Researcher: A glutamate stands at one edge of this site, beside a patch of leucines and alanines. Which proteins are we looking at?

Modeller: The target is an ArsC/Spx/MgsR family protein from Alphaproteobacteria, and the binder is a helical, 77-residue minibinder. All structures and binding effects here come from computation, not measurement.

Researcher: I have the target as: MALTLWHNPRCSKSRAAMKLLDDRGAAYSTRLYLKEPPSAEEVMGLANRIGRPVSEIVRTKEKAYGELGLAAADDAALALAIAENPILLERPILDDGVRAVIGRPPENIIALL

And the starting binder as: GEYERKARFFESKFKRLLAEGNPAKTAVFLRLLRRLAKRNYKRFRRYRKKGDPRAAYYRFRSRFFGREYRRFKRKLQ

The predicted pose of the binder on its target:
């Protein structure tokens, strides 16, 4: 299965997840989602593969969260907001196309290895 | 393209909101579109001030979300 790490290089937990993959010799590709934002459909799919609502993969402390009034938003509206403001996406995420895991703490990603 | 897919996603979401008959959720969706337009307009102004070619991209996005907002708002009135 093809592994994708949803990665922000400026995030220490995201870098730690990458190191875990490298240390275990895993083959993976990197999705730099801040440069290549997901579509709203991709966000919905990612939440589904994680098995959690979109509300649990959004970073509520980001300035955009308050500015866009997202506390009242449903999953589809949250997915749209993340797609248009990818800084809102929780990270890291390891994704094998069937399941996905949020790497917080980073070692959680081992479940997909 | 990309913006055609976005417009279809918005249309589908809006139709589902109308079928549900929940004006609070509809208001949240419309407010999100308006706020996205405003946010992109602020980015346009910032990049224009810097002479950055990304300004045109953010102007286009601002206009796109604004048109979508107005389109759906008219359907409620």
């Amino acid at each position: 299965m093809a592994l994708t790490l949803w990665h922000n290089p400026r995030c220490s937990k995201s870098r730690a997840a990458m190191k875990l993959l490298d240390d275990r010799g895993a083959a993976y590709s990197t999705r730099l989602y801040l440069k290549e934002p997901p579509s709203a459909e991709e966000v919905m799919g990612l939440a589904n593969r994680i098995g959690r609502p979109v509300s649990e993969i959004v970073r509520t402390k980001e300035k955009a969260y308050g500015e866009l009034g997202l506390a009242a938003a449903d999953d589809a509206a949250l997915a749209l907001a993340i797609a248009e403001n990818p800084i809102l996406l929780e990270r890291p995420i390891l994704d094998d196309g069937v399941r996905a895991v949020i790497g917080r703490p980073p070692e959680n990603i081992i479940a997909l290895l | 393209g990309e913006y055609e897919r976005k417009a279809r996603f918005f249309e589908s979401k809006f139709k589902r909101l109308l079928a549900e008959g929940n004006p609070a959720k509809t208001a949240v969706f419309l407010r999100l579109l308006r706020r996205l337009a405003k946010r992109n307009y602020k980015r346009f102004r910032r990049y224009r001030k810097k002479g950055d070619p990304r300004a045109a991209y953010y102007r286009f996005r601002s206009r796109f979300f604004g048109r979508e907002y107005r389109r759906f708002k008219r359907k409620l009135q």

How do they meet?

Modeller: In the model, the binder's second helix lays Leu32 and Leu36 across target Leu68 and Leu80. Binder Lys6 and Arg61, from the first and third helices, form salt bridges with that glutamate, Glu84. Each variant is compared with the template, the best design so far.

Researcher: After F9Y, L32M and R43W together, how well does it bind?

Modeller: Probably far less well, with no reliable pose predicted. In the template, binder Phe9 rests against target Ala40 and Glu41, binder Leu32 against target Leu68, Ala77 and Leu80, and binder Arg43 grazes target Glu84 and Asn85. No single substitution can be blamed.

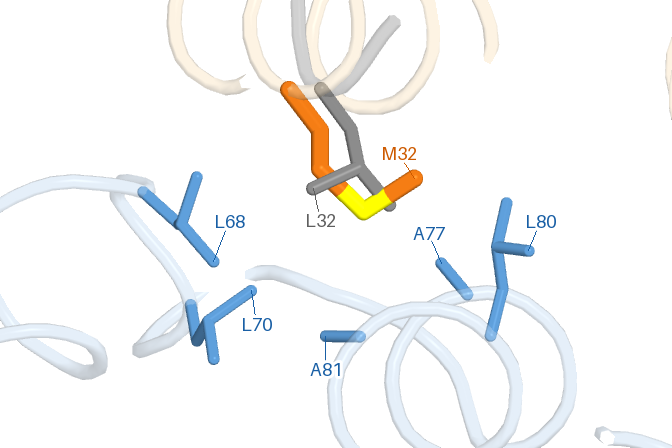
L32M near target Leu68, Ala77 and Leu80, with the old side chain gray, the new orange and target residues blue. Each close-up shows one of several predicted models, with close polar atoms joined by dashes; the discussion ignores those that don't recur across predictions.

Researcher: Does L32N strengthen the hold?

Modeller: No, predicted binding gets much weaker, and the binder has no dependable placement. Asparagine is shorter than leucine and polar, so it presumably fits poorly among the target's nonpolar Leu68, Ala77 and Leu80.

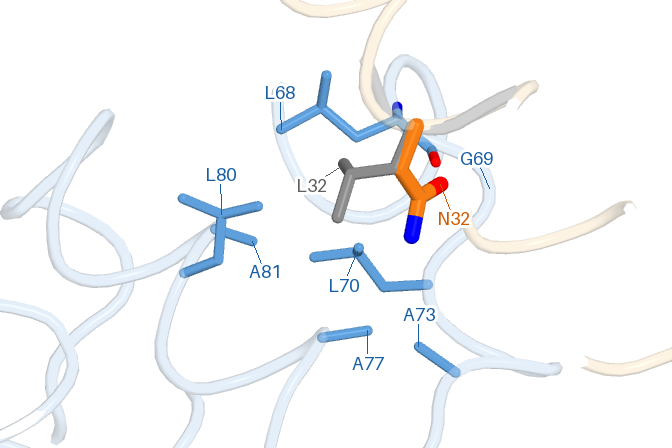
L32N laid onto the earlier pose, near target Leu68, Ala77 and Leu80.

Researcher: How does L30I change affinity?

Modeller: It probably raises it, and this variant becomes the template. Neither side chain keeps contact with the target. Binder Arg35 gains a hydrogen bond to the backbone of target Leu68, but the contacts don't explain how the substitution brings that about.

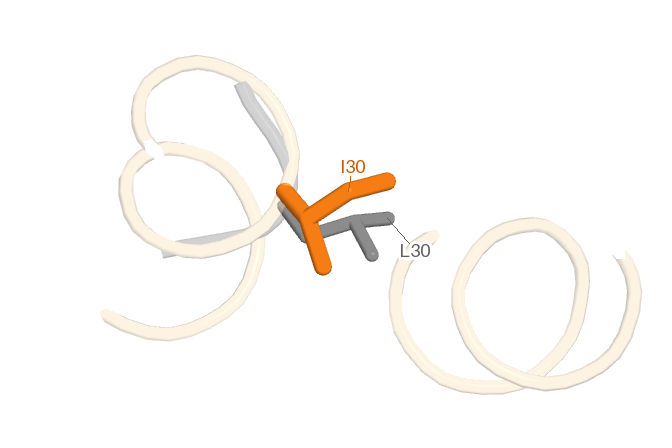
L30I, with no target residue close enough to draw.

Researcher: Briefly: F9I and binding?

Modeller: It is predicted to impair it. Binder Phe9 lies against target Ala40 and Glu41, whereas isoleucine makes no lasting contact. The shorter, branched side chain probably lacks the ring's reach.

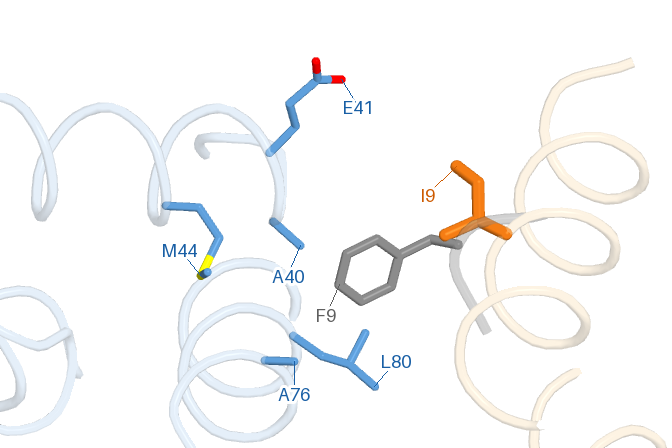
F9I near target Ala40 and Glu41.

Researcher: Where does the variant with R5H, L32H and R35K land relative to the template?

Modeller: Far below it in the predictions, without a trustworthy pose. Binder Arg5 has no regular target partner, but Leu32 and Arg35 both touch target Leu68. A polar ring in the hydrophobic patch is a plausible culprit, though nothing here isolates it.

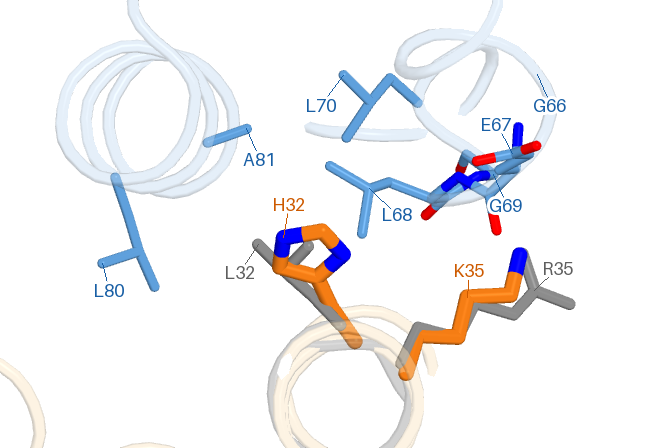
L32H and R35K laid onto the earlier pose, near target Glu67, Leu68 and Leu80.

Researcher: Does the variant with L32F, R35Q and R39M hold on more tightly?

Modeller: Seemingly not; its modelled grip loosens greatly and no clear pose emerges. All three binder residues around target Leu68 and its neighbour Glu67 change at once. Methionine cannot reproduce binder Arg39's salt bridge with Glu67, but its share of the loss is unknown.

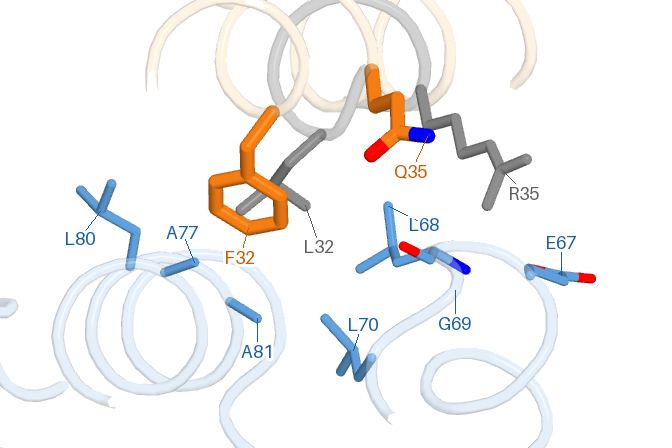
L32F and R35Q near target Glu67, Leu68 and Leu80.

Researcher: After R61Y, how well does it bind?

Modeller: Probably far less well. Binder Arg61's salt bridge with target Glu84 disappears, and tyrosine finds no stable partner. Binder Arg43 gains a hydrogen bond to Glu84's backbone and other packing shifts, but this apparently cannot make up for the positive charge.

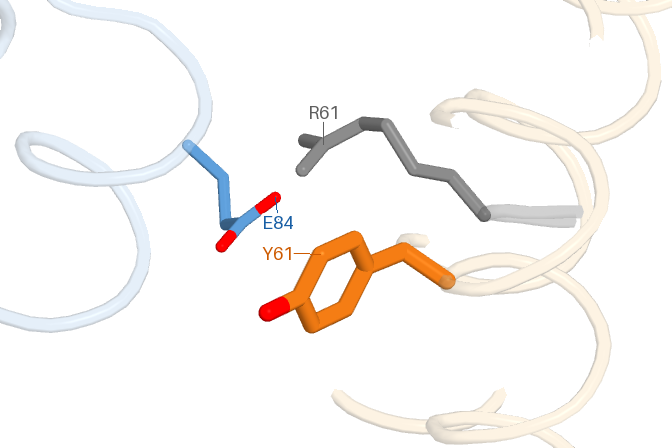
R61Y beside target Glu84.

Researcher: Does L36V strengthen the hold?

Modeller: No, computed binding is much weaker. Binder Leu36 spans target Leu68, Leu80 and Glu84, while valine reaches only Glu84. Being hydrophobic seems insufficient here without the length to meet the leucines. Valine is also less comfortable in a helix.

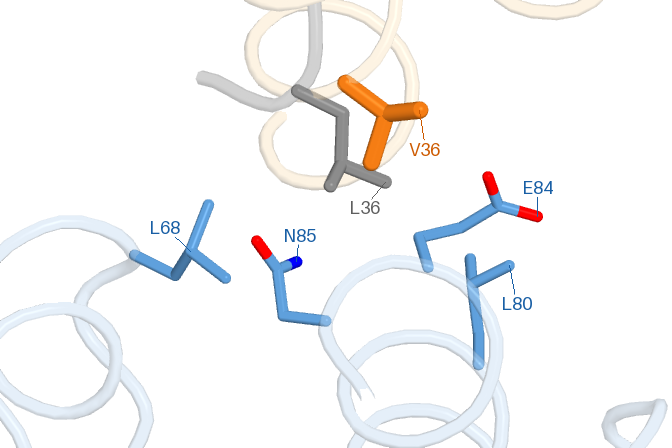
L36V near target Leu68, Leu80 and Glu84.

Researcher: How do L17M, R39H and R61E together change affinity?

Modeller: They probably lower it sharply, leaving the pose uncertain. Binder Leu17 only brushes target Asp74, but binder Arg39 and Arg61 pair with target Glu67 and Glu84. A glutamate at 61 could repel Glu84, although the effects can't be separated.

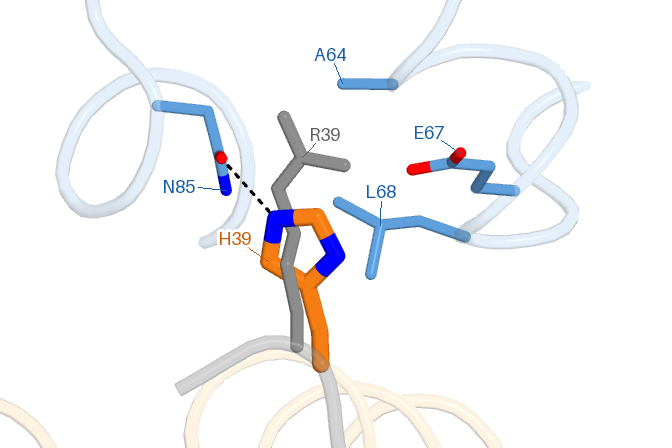
R39H near target Glu67 and Asn85.

Researcher: Briefly: F65G and binding?

Modeller: The prediction is a severe impairment. Binder Phe65 leans on target Glu84, and glycine has no side chain to do so. Binder Asn40 and Arg43 gain hydrogen bonds to Glu84, but binder Leu32 loses target Leu80. The ring may support the neighbouring packing, and glycine may also loosen the helix.

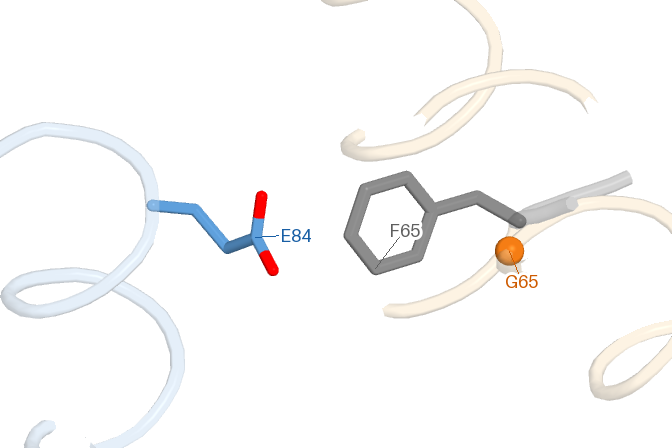
F65G beside target Glu84.

Researcher: Where does F65K land?

Modeller: Below the template in predicted binding. Lysine keeps the contact with target Glu84 and adds a salt bridge, yet binder Leu32 again loses target Leu80, and binder Phe9 and Arg39 lose some packing. With the glycine result, this suggests that a bulky ring matters more here than another charge pair.

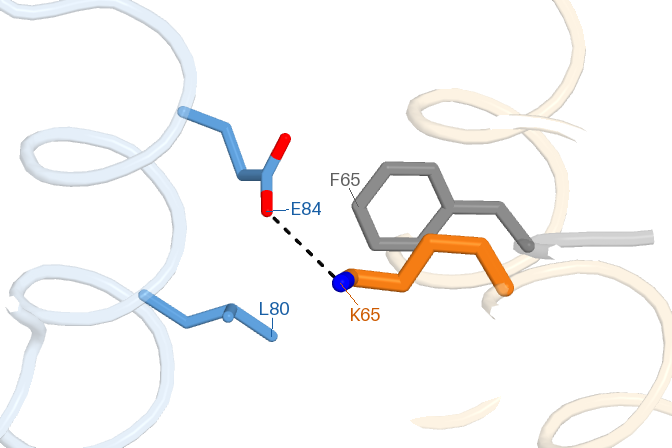
F65K near target Leu80 and Glu84.

Researcher: Does the R35S variant hold on more tightly?

Modeller: Seemingly not; its predicted grip is far looser, with no settled pose. Binder Arg35 lies along target Leu68 and hydrogen-bonds to its backbone. Serine is probably too short for either role.

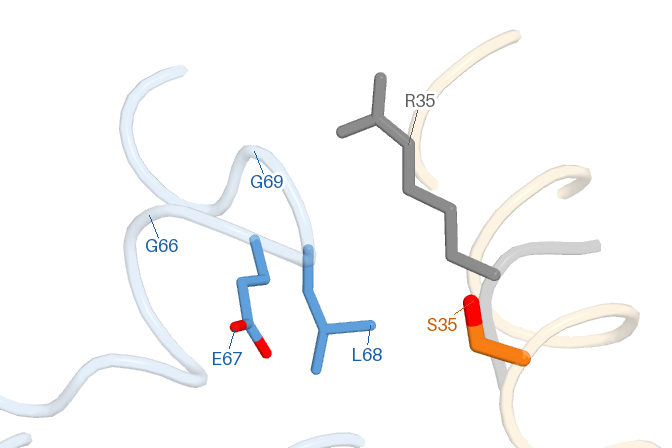
R35S near target Glu67, Leu68 and Gly69.

Researcher: After L33Y, how well does it bind?

Modeller: Probably less well. Binder Leu33 only skims target Leu80, while tyrosine sits fully against it, and binder Phe10 and Phe29 gain packing too. However, binder Lys6 loses its salt bridge with target Glu84. The larger ring may nudge the helices into a less favorable fit.

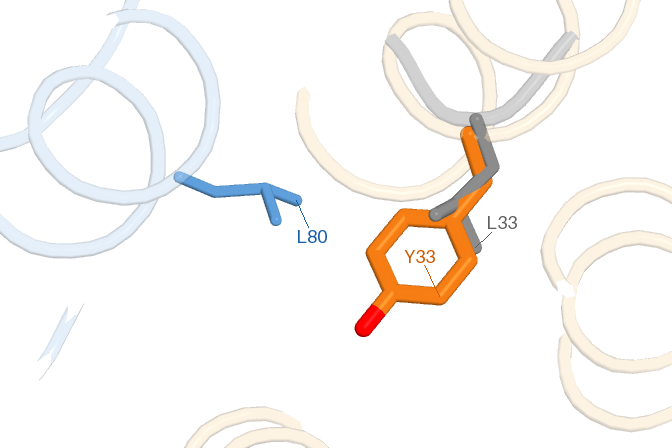
L33Y beside target Leu80.

Researcher: Does L32Y strengthen the hold?

Modeller: No, binding is expected to be much weaker, and the model cannot place the binder with confidence. Tyrosine is probably too large for the space among target Leu68, Ala77 and Leu80. Together with the asparagine result, this suggests that both size and polarity matter.

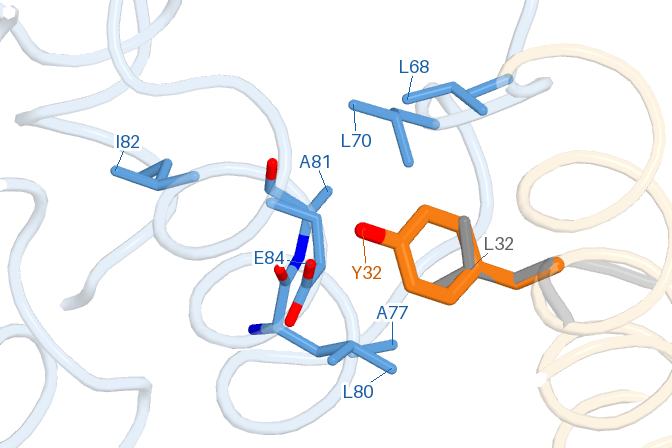
L32Y laid onto the earlier pose, near target Leu68, Ala77 and Leu80.

Researcher: How does K13H change affinity?

Modeller: It probably raises it greatly, and this variant is the new template. Histidine trades lysine's salt bridge with target Asp74 for a hydrogen bond and still touches target Ala76. Binder Phe9 now reaches Ala76 too, although binder Arg35 loses its backbone hydrogen bond. A compact ring may seat this helix better than a flexible lysine.

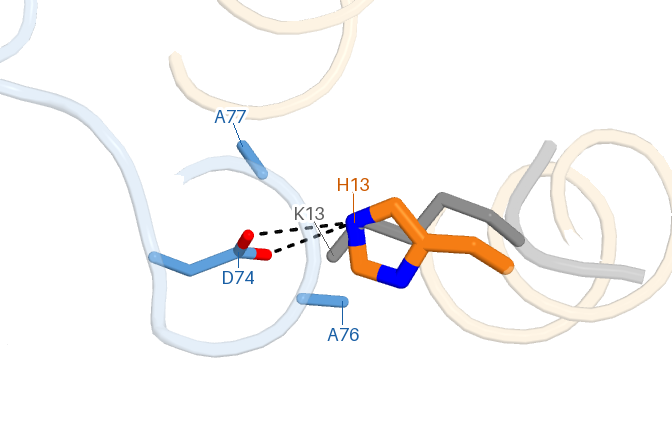
K13H near target Asp74, Ala76 and Ala77.

Researcher: Briefly: H13D and binding?

Modeller: It is predicted to impair it badly. The pose shifts, and binder residue 13 leaves target Asp74 and Ala76 for target Ser39, Ala40 and Glu41. There it makes backbone hydrogen bonds but lies near Glu41's like charge. Binder Lys6 and Phe9 lose contacts, while others form. Repulsion from Asp74 plausibly drives the move.

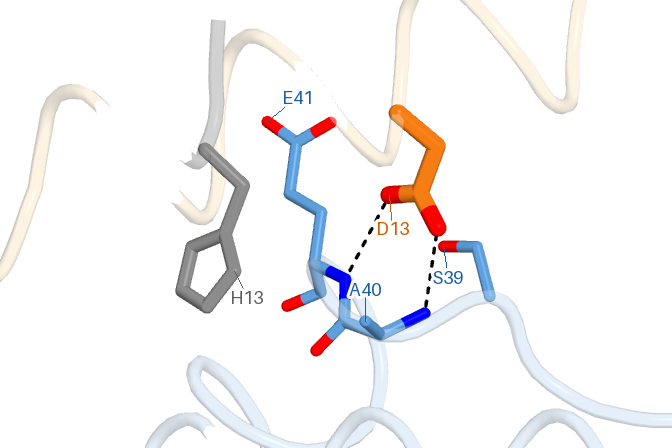
H13D near target Ser39, Ala40 and Glu41, with the old binder laid onto the new pose.

Researcher: Where does N40Q land?

Modeller: On par in the predictions, so the template stays. Binder Asn40 has no persistent target contact, and the longer glutamine just grazes target Glu84, apparently too lightly to matter.

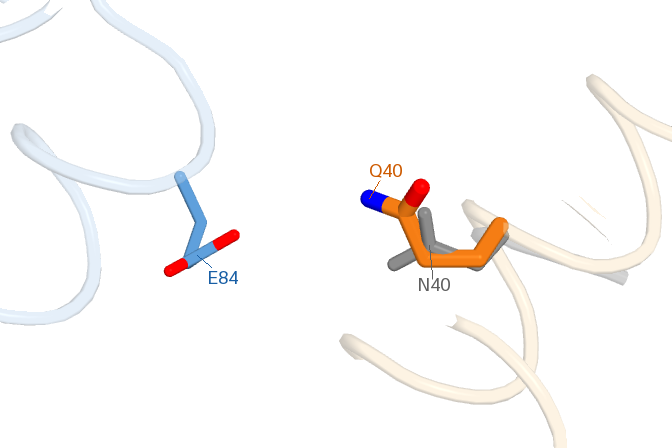
N40Q beside target Glu84.

Researcher: Does the variant with R39Q, N40Y and R61K hold on more tightly?

Modeller: Seemingly yes, by the predictions, and all three substitutions enter the template. Binder Tyr40 lies against target Glu84 and hydrogen-bonds to its side chain and backbone. Binder Lys61 preserves the salt bridge, and binder Gln39 keeps the hydrogen bond to target Asn85 while giving up target Glu67 and Ala64. Binder Phe65 also gains target Leu80. Tyrosine is a tempting explanation, but no variant isolates it.

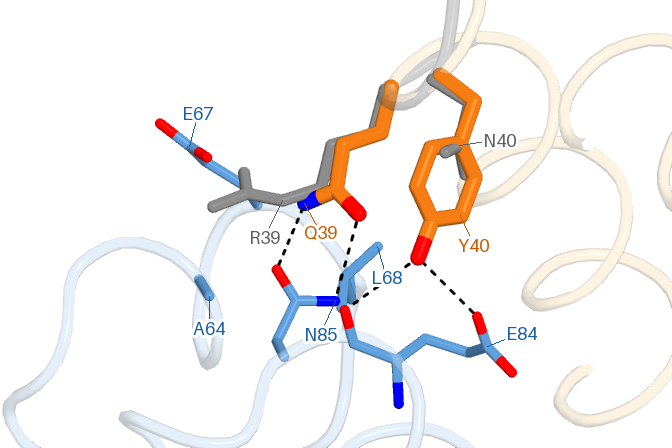
R39Q and N40Y near target Glu67, Glu84 and Asn85.

Researcher: After R34A, how well does it bind?

Modeller: Probably about as well, so the template keeps Arg34. Neither side chain stays in touch with the target, which fits the lack of effect.

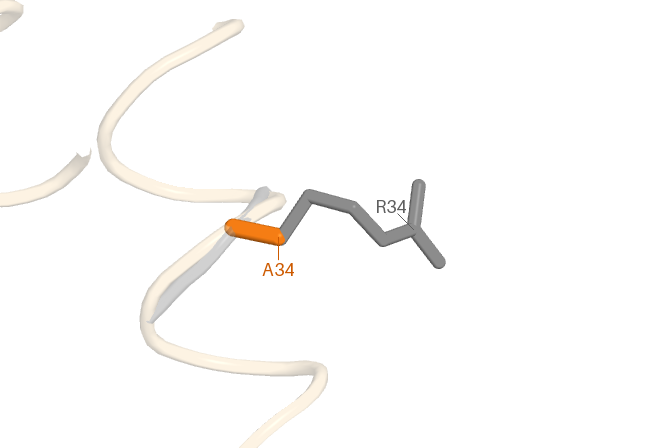
R34A, with no target residue near enough to show.

Researcher: Which design is best overall?

Modeller: The one carrying K13H, L30I, R39Q, N40Y and R61K. It is predicted to bind far better than the start, with a confidently modelled interface.

Its sequence is: GEYERKARFFESHFKRLLAEGNPAKTAVFIRLLRRLAKQYYKRFRRYRKKGDPRAAYYRFKSRFFGREYRRFKRKLQ

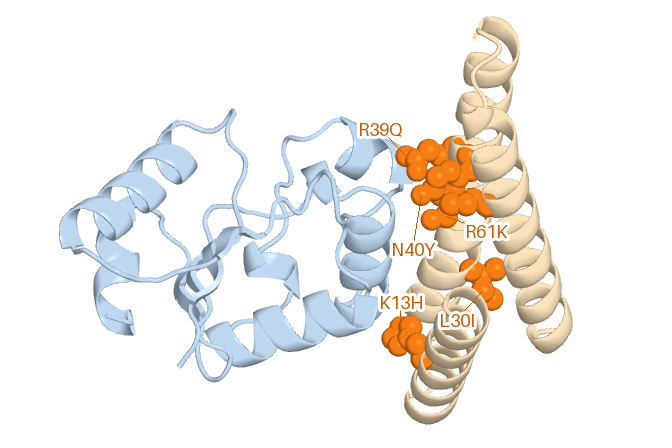
The final complex, with the target pale blue, the binder pale orange and side chains that differ from the start as orange spheres.

Researcher: What does this target want from a binder?

Modeller: The predictions favor a closely fitted hydrophobic centre, with binder Leu32 and Leu36 covering target Leu68 and Leu80, and a long Arg35 alongside Leu68. They favor aromatic rings at binder position 9, against target Ala40, Glu41 and Ala76, and at 65, against target Leu80 and Glu84. At binder position 13, histidine suits target Asp74 best among the residues tried.

Around target Glu84, they favor positive charges at binder positions 6 and 61. The best design also has Tyr40 there, with its Gln39 and Arg43 hydrogen-bonding to target Asn85, though their separate contributions are unknown.

The predictions argue against polar or oversized residues at binder position 32, shorter side chains at 9, 35 and 36, tyrosine at 33, losing the ring at 65 or the positive charge at 61, and aspartate at 13. Extra contacts do not appear to pay when they disturb the existing fit.